The target was an Exiguobacterium protein containing an intracellular proteinase inhibitor BsuPI domain. Its binding site lay along an exposed strand that ran from small serines and glycines into an acidic patch.

Target sequence: MKKLLIIPLLFSLAGCMSLDMKPSSQTIETGYTGSVKDGFVFEYKLTNTGDYPVKVDSRAGHLLNVKVRKHDSQKVVYDSYEEVEPKRLSKEVQPHKTVTLKRKVKAGVIPAGVYDIDYIVRDDKGESSGGDIEIRLN

Starting minibinder, 79 residues: MREERRELLRRLLPRYPEILGLEILSETEDSVTIRARSRRGIQERRALYEPGYTDAQRMRKIVDAVPRIRRLIRRFARQ

Predicted starting complex, target first:
């Protein structure tokens, strides 16, 4: 029967289609600029490589939330959630477009050393993109 | 990006039920970036290498990065 032949082909394709479950249709790049003396700006670039818009939403008035910790002690030295803003923000990223989100880590003398930067960006579907970046500040 | 790195992650993955996939996104002389996929989305960890690290020391940094990613996933779940 044609349906039985289709089922084995789908099973074979399902075997091939058991490729890695691909993550979201997004590419993420992060970076930072600045110094211990002047503070620094953390950057988050999201490129929508999919066919549908991706909408990112704010938490505490920030589209990009950042927490900085000393690597060894994990003591928090900066937390963007402490800078609460009343306004709800969102940004929609069209297919094949890039958005750059920035977070200025407030100037204060942060001693030279090794730090972990935790960052998070949330979408409107309840998923999040985030990370934990070890950096050396000089 | 080497077969050893893929095999290492394949052996680690079952230890972390919150993590649905692991991959080395990039690896250089100075750092390694590991990407994880979870039900909450995408989580990444970049770990630094010190100059002169042996391959075994680099593999240790990769192994130690995965529980930090699990911590991120759990933290994101609470928010």
């Amino acid at each position: 029967m044609k349906k039985l032949l289709i089922i084995p082909l789908l099973f074979s394709l399902a075997g091939c289609m058991s490729l890695d479950m691909k993550p979201s249709s997004q590419t993420i790049e992060t970076g930072y600029t600045g110094s211990v003396k002047d503070g620094f700006v953390f950057e988050y670039k999201l490129t929508n490589t999919g066919d549908y818009p991706v909408k990112v939403d704010s938490r505490a008035g920030h589209l990009l939330n950042v927490k900085v910790r000393k690597h060894d002690s994990q003591k928090v030295v900066y937390d963007s959630y402490e800078e609460v803003e009343p306004k709800r923000l969102s940004k929609e990223v069209q297919p094949h477009k890039t958005v750059t989100l920035k977070r200025k880590v407030k100037a204060g003398v942060i001693p030279a050393g090794v730090y972990d930067i935790d960052y998070i960006v949330r979408d409107d579907k309840g998923e999040s993109s985030g990370g934990d970046i070890e950096i050396r500040l000089n | 990006m080497r077969e050893e790195r893929r095999e290492l992650l394949r052996r680690l993955l079952p230890r972390y039920p919150e993590i649905l996939g692991l991959e080395i996104l990039s690896e250089t002389e100075d750092s390694v970036t590991i990407r994880a996929r979870s039900r909450r989305g995408i989580q990444e960890r970049r770990a630094l290498y010190e100059p002169g690290y042996t391959d075994a020391q680099r593999m240790r940094k990769i192994v130690d990065a995965v529980p930090r990613i699990r911590r991120l996933i759990r933290r994101f779940a609470r928010q």

The binder's third strand paired through its backbone with target S128 to E134, while its second helix reached target D116, D118 and I120. All structures and outcomes here were computed, and none was measured. Each design was made from and compared with the current lead, initially the starting sequence.

## Design 1: E23M

E23M left predicted affinity about the same and was not kept. Neither side chain at this first-strand position made steady contact with the target.

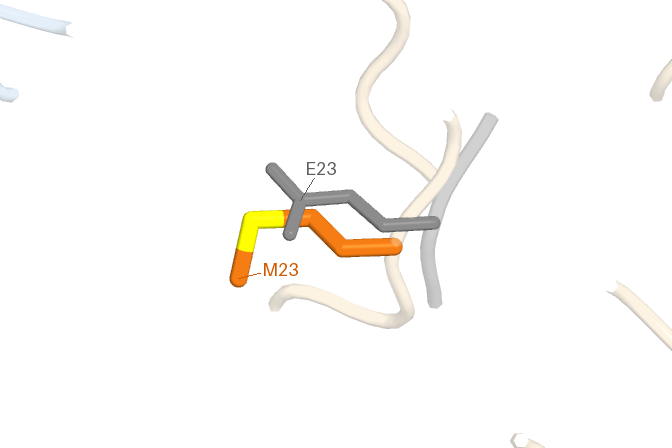
E23M is shown with the old side chain gray and the new orange; target residues, blue elsewhere, are too distant to appear. Throughout, dashed lines are the polar contacts of just the one model drawn; the text goes by what most predictions agree on, which may be fewer bonds.

## Design 2: R40F, R45H, R68Q

R40F, R45H and R68Q brought a large predicted loss. Loop position 40 kept its backbone bonds. On the third strand, R45 had formed salt bridges with target D116, D132 and E134, whereas histidine reached only D132. In the second helix, Q68 lost arginine's links to target Q74, D116 and D132. Removing positive charge from the acidic patch probably hurt, though no edit was isolated.

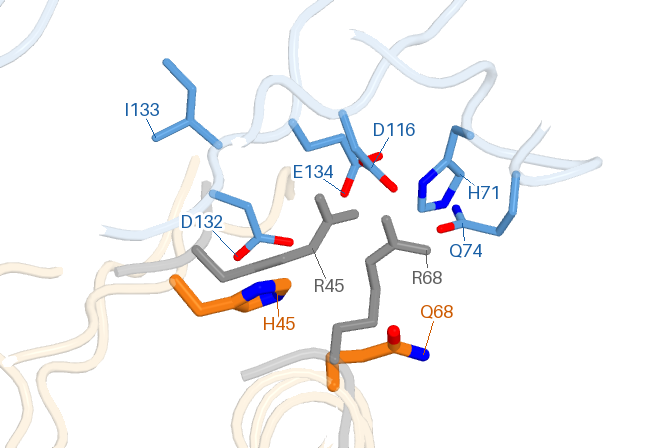
R45H and R68Q are shown with target Q74, D116, D132 and E134.

## Design 3: L48R

With L48R, predicted affinity held level, so leucine stayed. On the third strand, arginine preserved contact with target E134 and I135. Its new salt bridge to E134 may have been offset by repulsion from target R136.

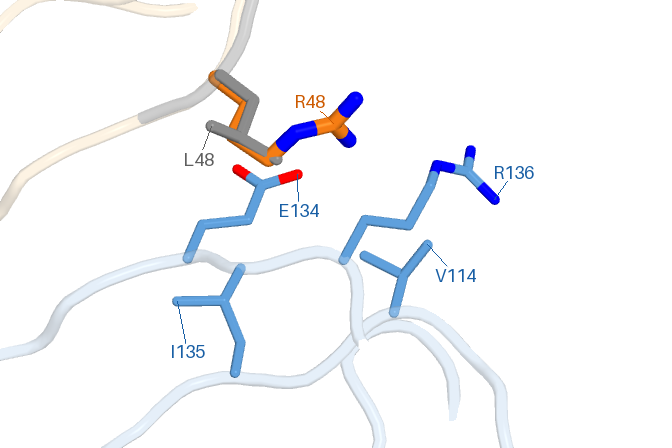
L48R is shown with target E134, I135 and R136.

## Design 4: I42S, Q43S, L72R

I42S, Q43S and L72R made little difference to predicted affinity and were set aside. In the pairing strand, S42 retained the backbone bonds and position 43 still only grazed the target. In the helix, R72 gave up leucine's contact with target D132 but bonded to D118 and the Y119 backbone.

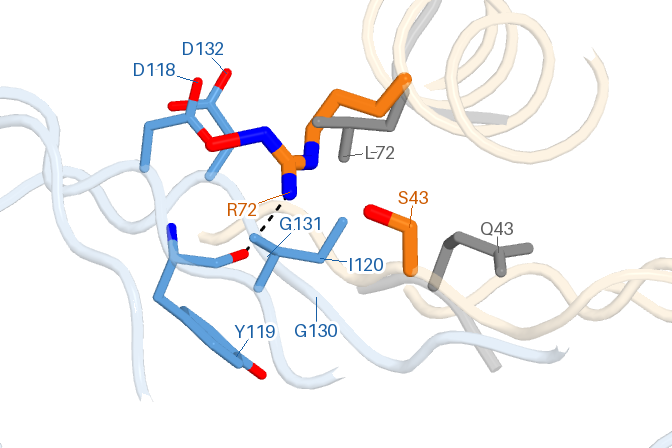
L72R and Q43S appear near target D118, Y119 and G131, with the old binder overlaid on the new pose.

## Design 5: S38K

S38K sharply decreased predicted affinity. Neither residue at this loop position engaged the target steadily. The binder shifted, R40 lost a hydrogen bond to target S128, and F76 exchanged target G130 for K67 and Y81. These changes did not clearly explain so large a loss.

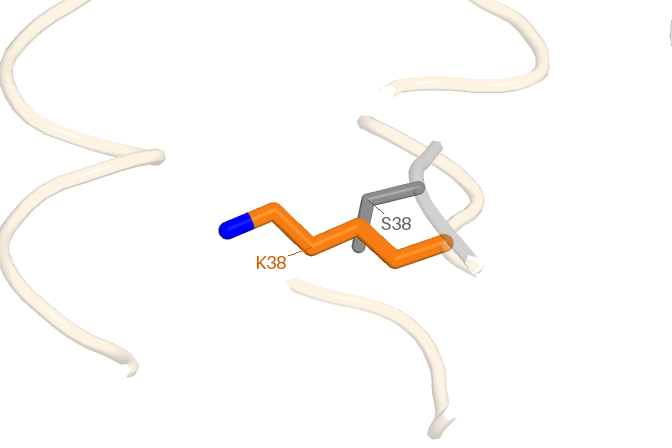
S38K is shown with no target residue close enough to draw.

## Design 6: Q43Y, E44G, F76H

Q43Y, E44G and F76H gave a predicted gain, and this design became the current lead. In a shifted pose, strand residue Y43 lay against target S129 and G130, plausibly covering a flat surface that glutamine had hardly reached. G44 kept the backbone pairing. In the helix, H76 stayed against target I120, left G130 and added a backbone hydrogen bond with R122. Their separate contributions were unresolved.

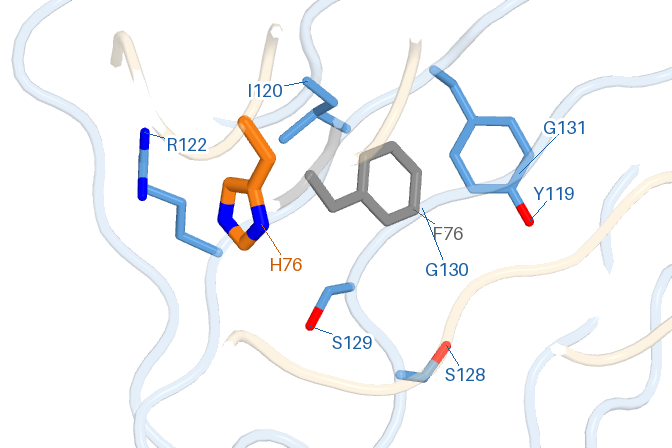
F76H is shown with target I120, R122 and G130.

## Design 7: R40Q, L48F, R75V

Predicted affinity decreased steeply with R40Q, L48F and R75V. Loop residue 40 switched its backbone bond from target S129 to S128, and strand residue 48 traded target I135 for R136. In the helix, valine lost arginine's salt bridge to target D118 and its contact with K67 and I120, a plausible but unisolated cause.

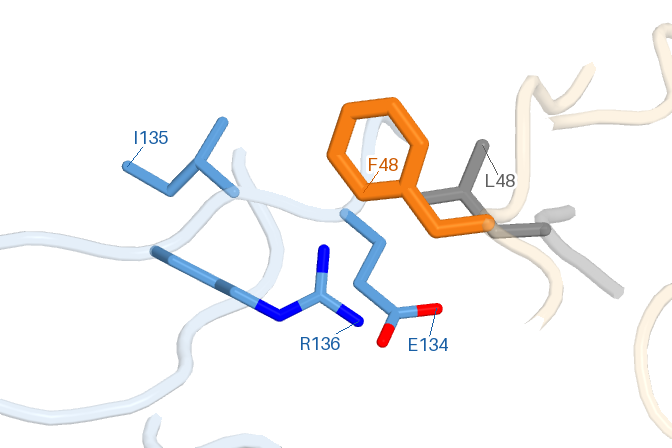
L48F is shown with target E134, I135 and R136.

## Design 8: L25I, I42S, L72R

L25I, I42S and L72R produced a large predicted loss. First-strand position 25 remained outside the interface. S42 lost isoleucine's contact with target E127, and its backbone pairing moved from S129 to G130, while R72 again bridged to target D118. Both edits had been tolerated in design 4, so the different background and shifted pose may have mattered.

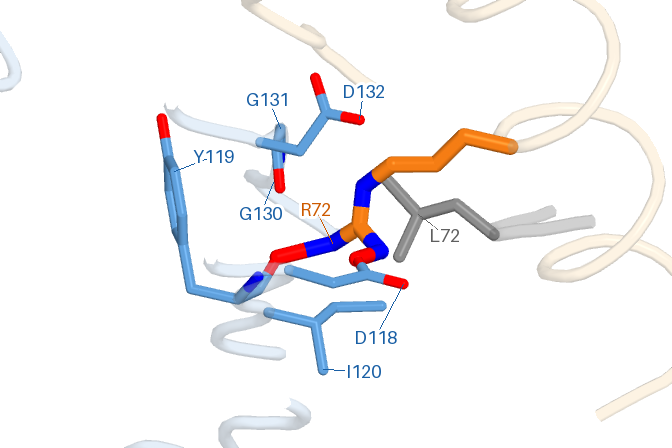
L72R is shown with target D118, Y119, G130 and G131.

## Design 9: Y43F, L48F, E50Q

Together, Y43F, L48F and E50Q greatly decreased predicted affinity. Along the strand, F43 lost target S129 and F48 lost target I135; in the following loop, Q50 gave up the salt bridge to target R136. The cost may have been cumulative.

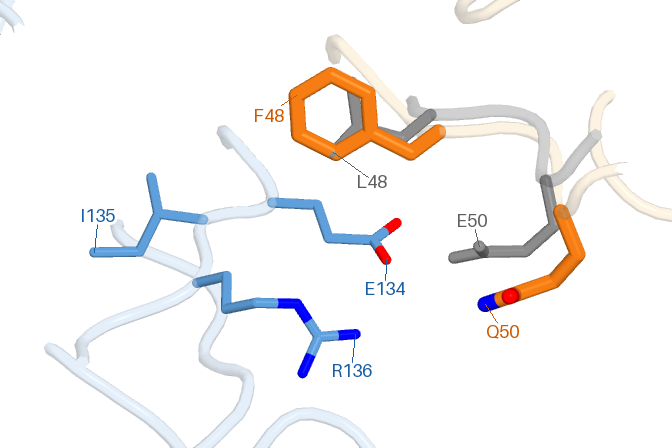
L48F and E50Q are shown with target E134, I135 and R136.

## Design 10: Q79E

Q79E left predicted affinity essentially unchanged and was not adopted. The terminal glutamine had hydrogen-bonded with target Y81 and R122. Glutamate only brushed them, suggesting that those bonds contributed little.

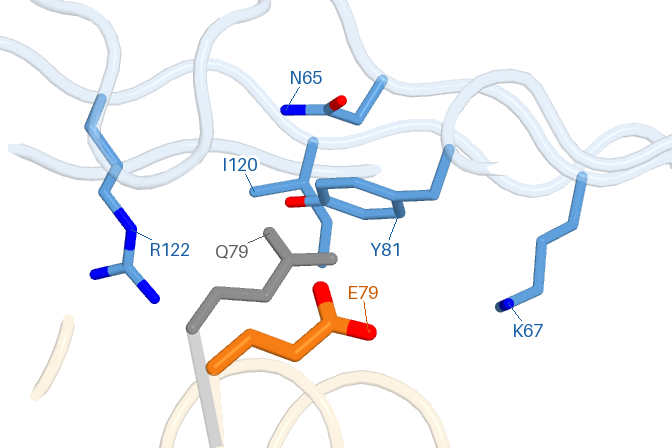
Q79E is shown with target K67, Y81 and R122.

## Design 11: Y43A

Y43A caused a predicted loss. Tyrosine had covered target S129 and G130, whereas alanine scarcely reached G130 and the pose moved. This single edit supported a role for the large side chain on the pairing strand.

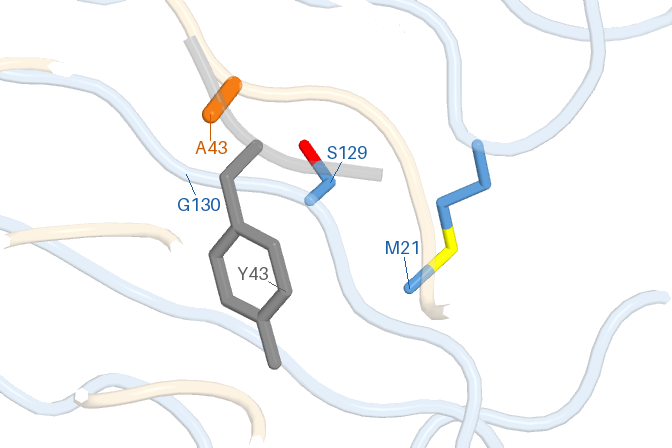
Y43A is shown with target M21, S129 and G130.

## Design 12: S38K

S38K increased predicted affinity and was carried into the current lead. Where serine had made no steady contact, lysine formed a salt bridge with target E127 and bonded to the S128 backbone. The pose shifted, and neighbouring binder R40 gained salt bridges to target D123 and D124. Given the opposite outcome in design 5, the edits from design 6 probably let this loop reach those acids.

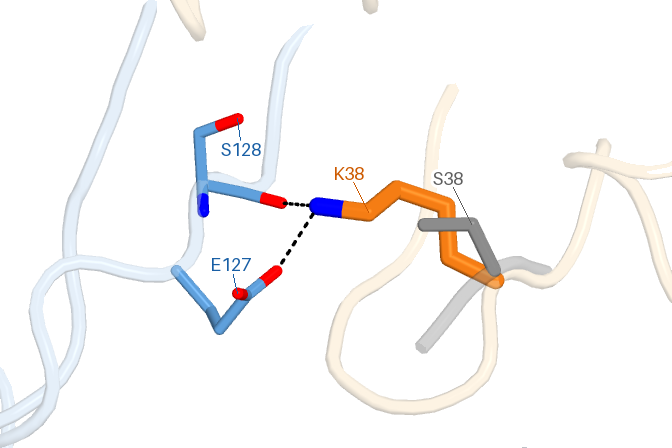
S38K appears near target E127 and S128, with the old binder overlaid on the new pose.

## Design 13: R35F, G44A, R46D

R35F, G44A and R46D yielded no clear predicted change and were not retained. On the second strand, F35 gained contact with target I28. A44 and D46 preserved the strand pairing, and D46 still touched target I133. Tolerance of the charge reversal suggested that position 46 worked mainly through its backbone.

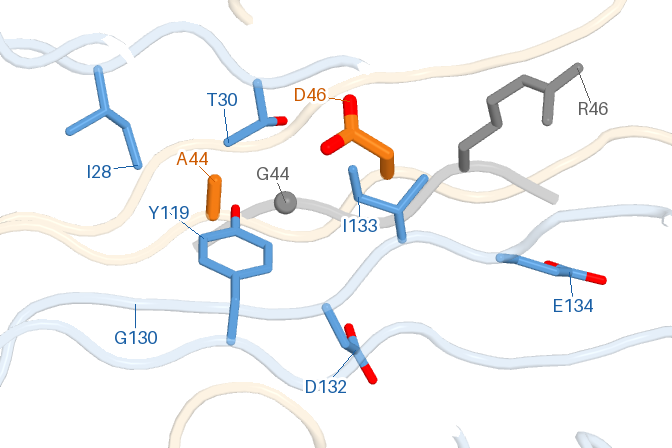
R46D and G44A are shown with target G130, D132, I133 and E134.

## Design 14: Y43S

Predicted affinity decreased with Y43S. Tyrosine had spanned target S128 to G131 and hydrogen-bonded to S128; serine only skimmed the glycines. The binder moved, and K38 and R40 lost their salt bridges, so the ring may also have helped position that loop.

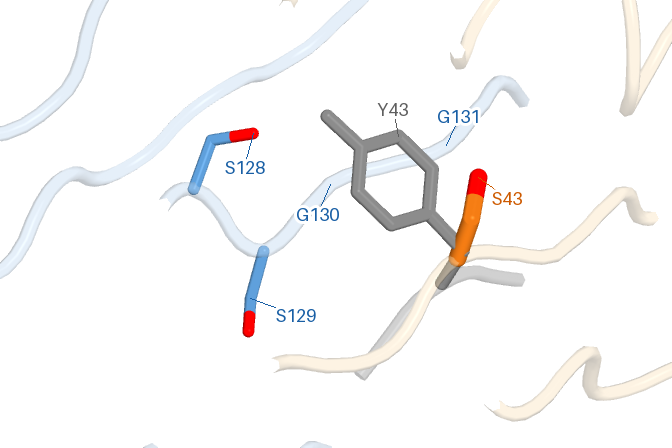
Y43S is shown with target S128 to G131.

## Design 15: L48R

L48R had little effect on predicted affinity, and the current lead stood. Arginine again added a salt bridge to target E134 while sitting near positive R136. Binder E50 lost its own bridge to R136, perhaps cancelling any benefit.

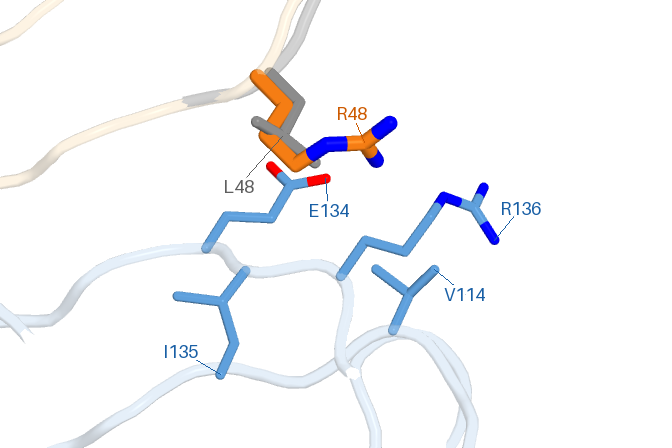
L48R is shown with target V114, E134, I135 and R136.

## Design 16: G44S

After G44S, predicted affinity was about level, so glycine remained. Serine kept the strand pairing with target G130 and D132 and added a hydrogen bond to Y119, while binder K61 lost its salt bridge to target E134.

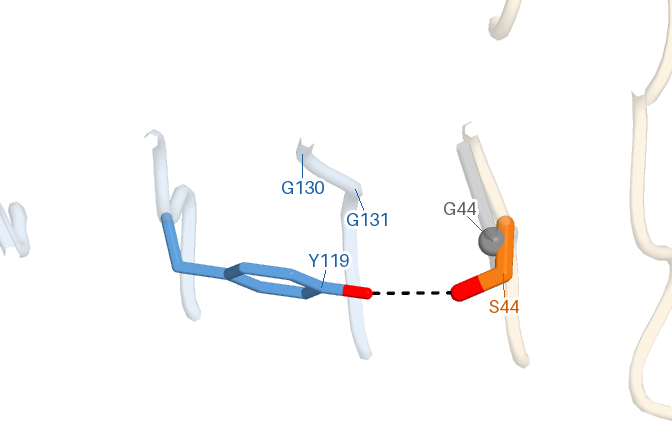
G44S is shown with target Y119, G130 and G131.

## Design 17: H76D

H76D led to a predicted loss. This helix position gained a salt bridge to target R122 and a hydrogen bond to S128, but lost histidine's bond to D118. As the pose shifted, binder K38 and R40 lost their bridges to target E127 and D123, respectively, which may have outweighed the local gains.

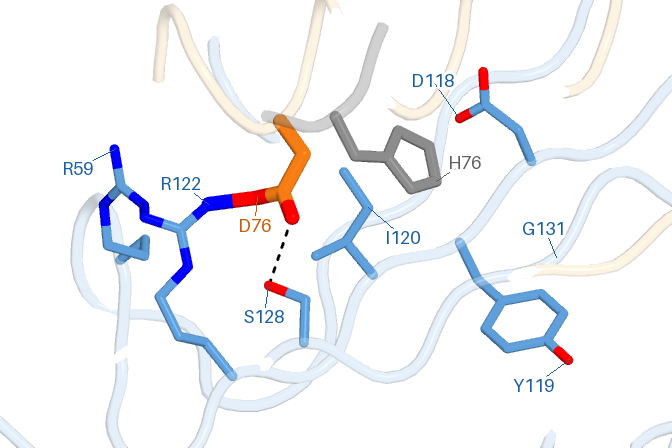
H76D is shown with target D118, I120, R122 and S128.

## Design 18: L20W, Y43N, R45Y

L20W, Y43N and R45Y decreased predicted affinity. First-strand position 20 made no steady contact either way. N43 retained only target G130, and Y45 rested against target D132 without arginine's salt bridges. Binder K38 and R40 lost theirs too. Either third-strand edit could have contributed.

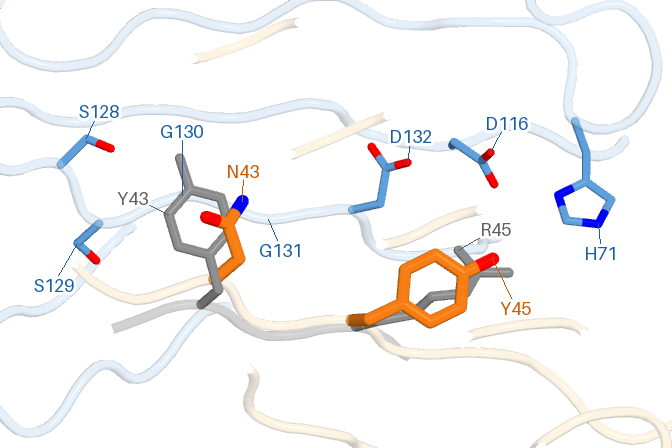
Y43N and R45Y are shown with target D116, S129, G130 and D132.

## The final design and what the target favored

Design 12 was best overall, with a large predicted gain over the start. It carried S38K, Q43Y, E44G and F76H.

Final sequence: MREERRELLRRLLPRYPEILGLEILSETEDSVTIRARKRRGIYGRRALYEPGYTDAQRMRKIVDAVPRIRRLIRRHARQ

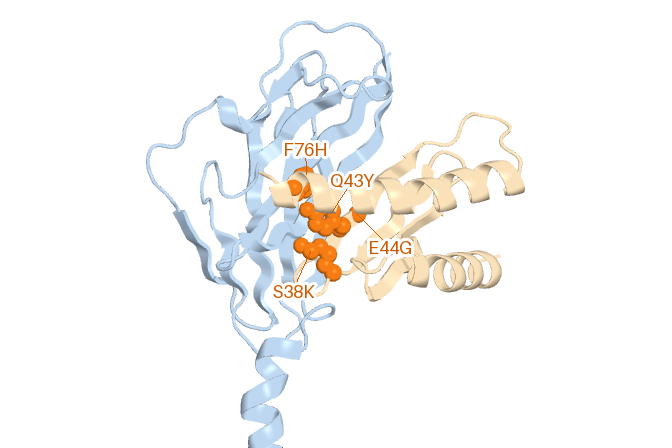
The final complex is shown with the target pale blue, the binder pale orange and the changed side chains as orange spheres.

The predictions favored a binder strand, positions 42 to 48, paired along target G130 to E134, with tyrosine at 43 covering the serine and glycine stretch. They also favored positive side chains at both ends of the site: R45 and R68 by target D116 and D132, and K38 and R40 by target D123, D124 and E127. K38 helped only once Y43, G44 and H76 were present. In the helix, R75 and H76 suited target D118, although R75 was never tested alone.

Binder position 44 tolerated glycine, alanine or serine, 48 tolerated leucine or arginine, and 23, 46 and 79 accepted the changes tried. The predictions disfavored small residues at 43 and aspartate at 76. Less certainly, because the edits came in groups, they also disfavored phenylalanine at 48 and removing the arginines that faced the target's acids.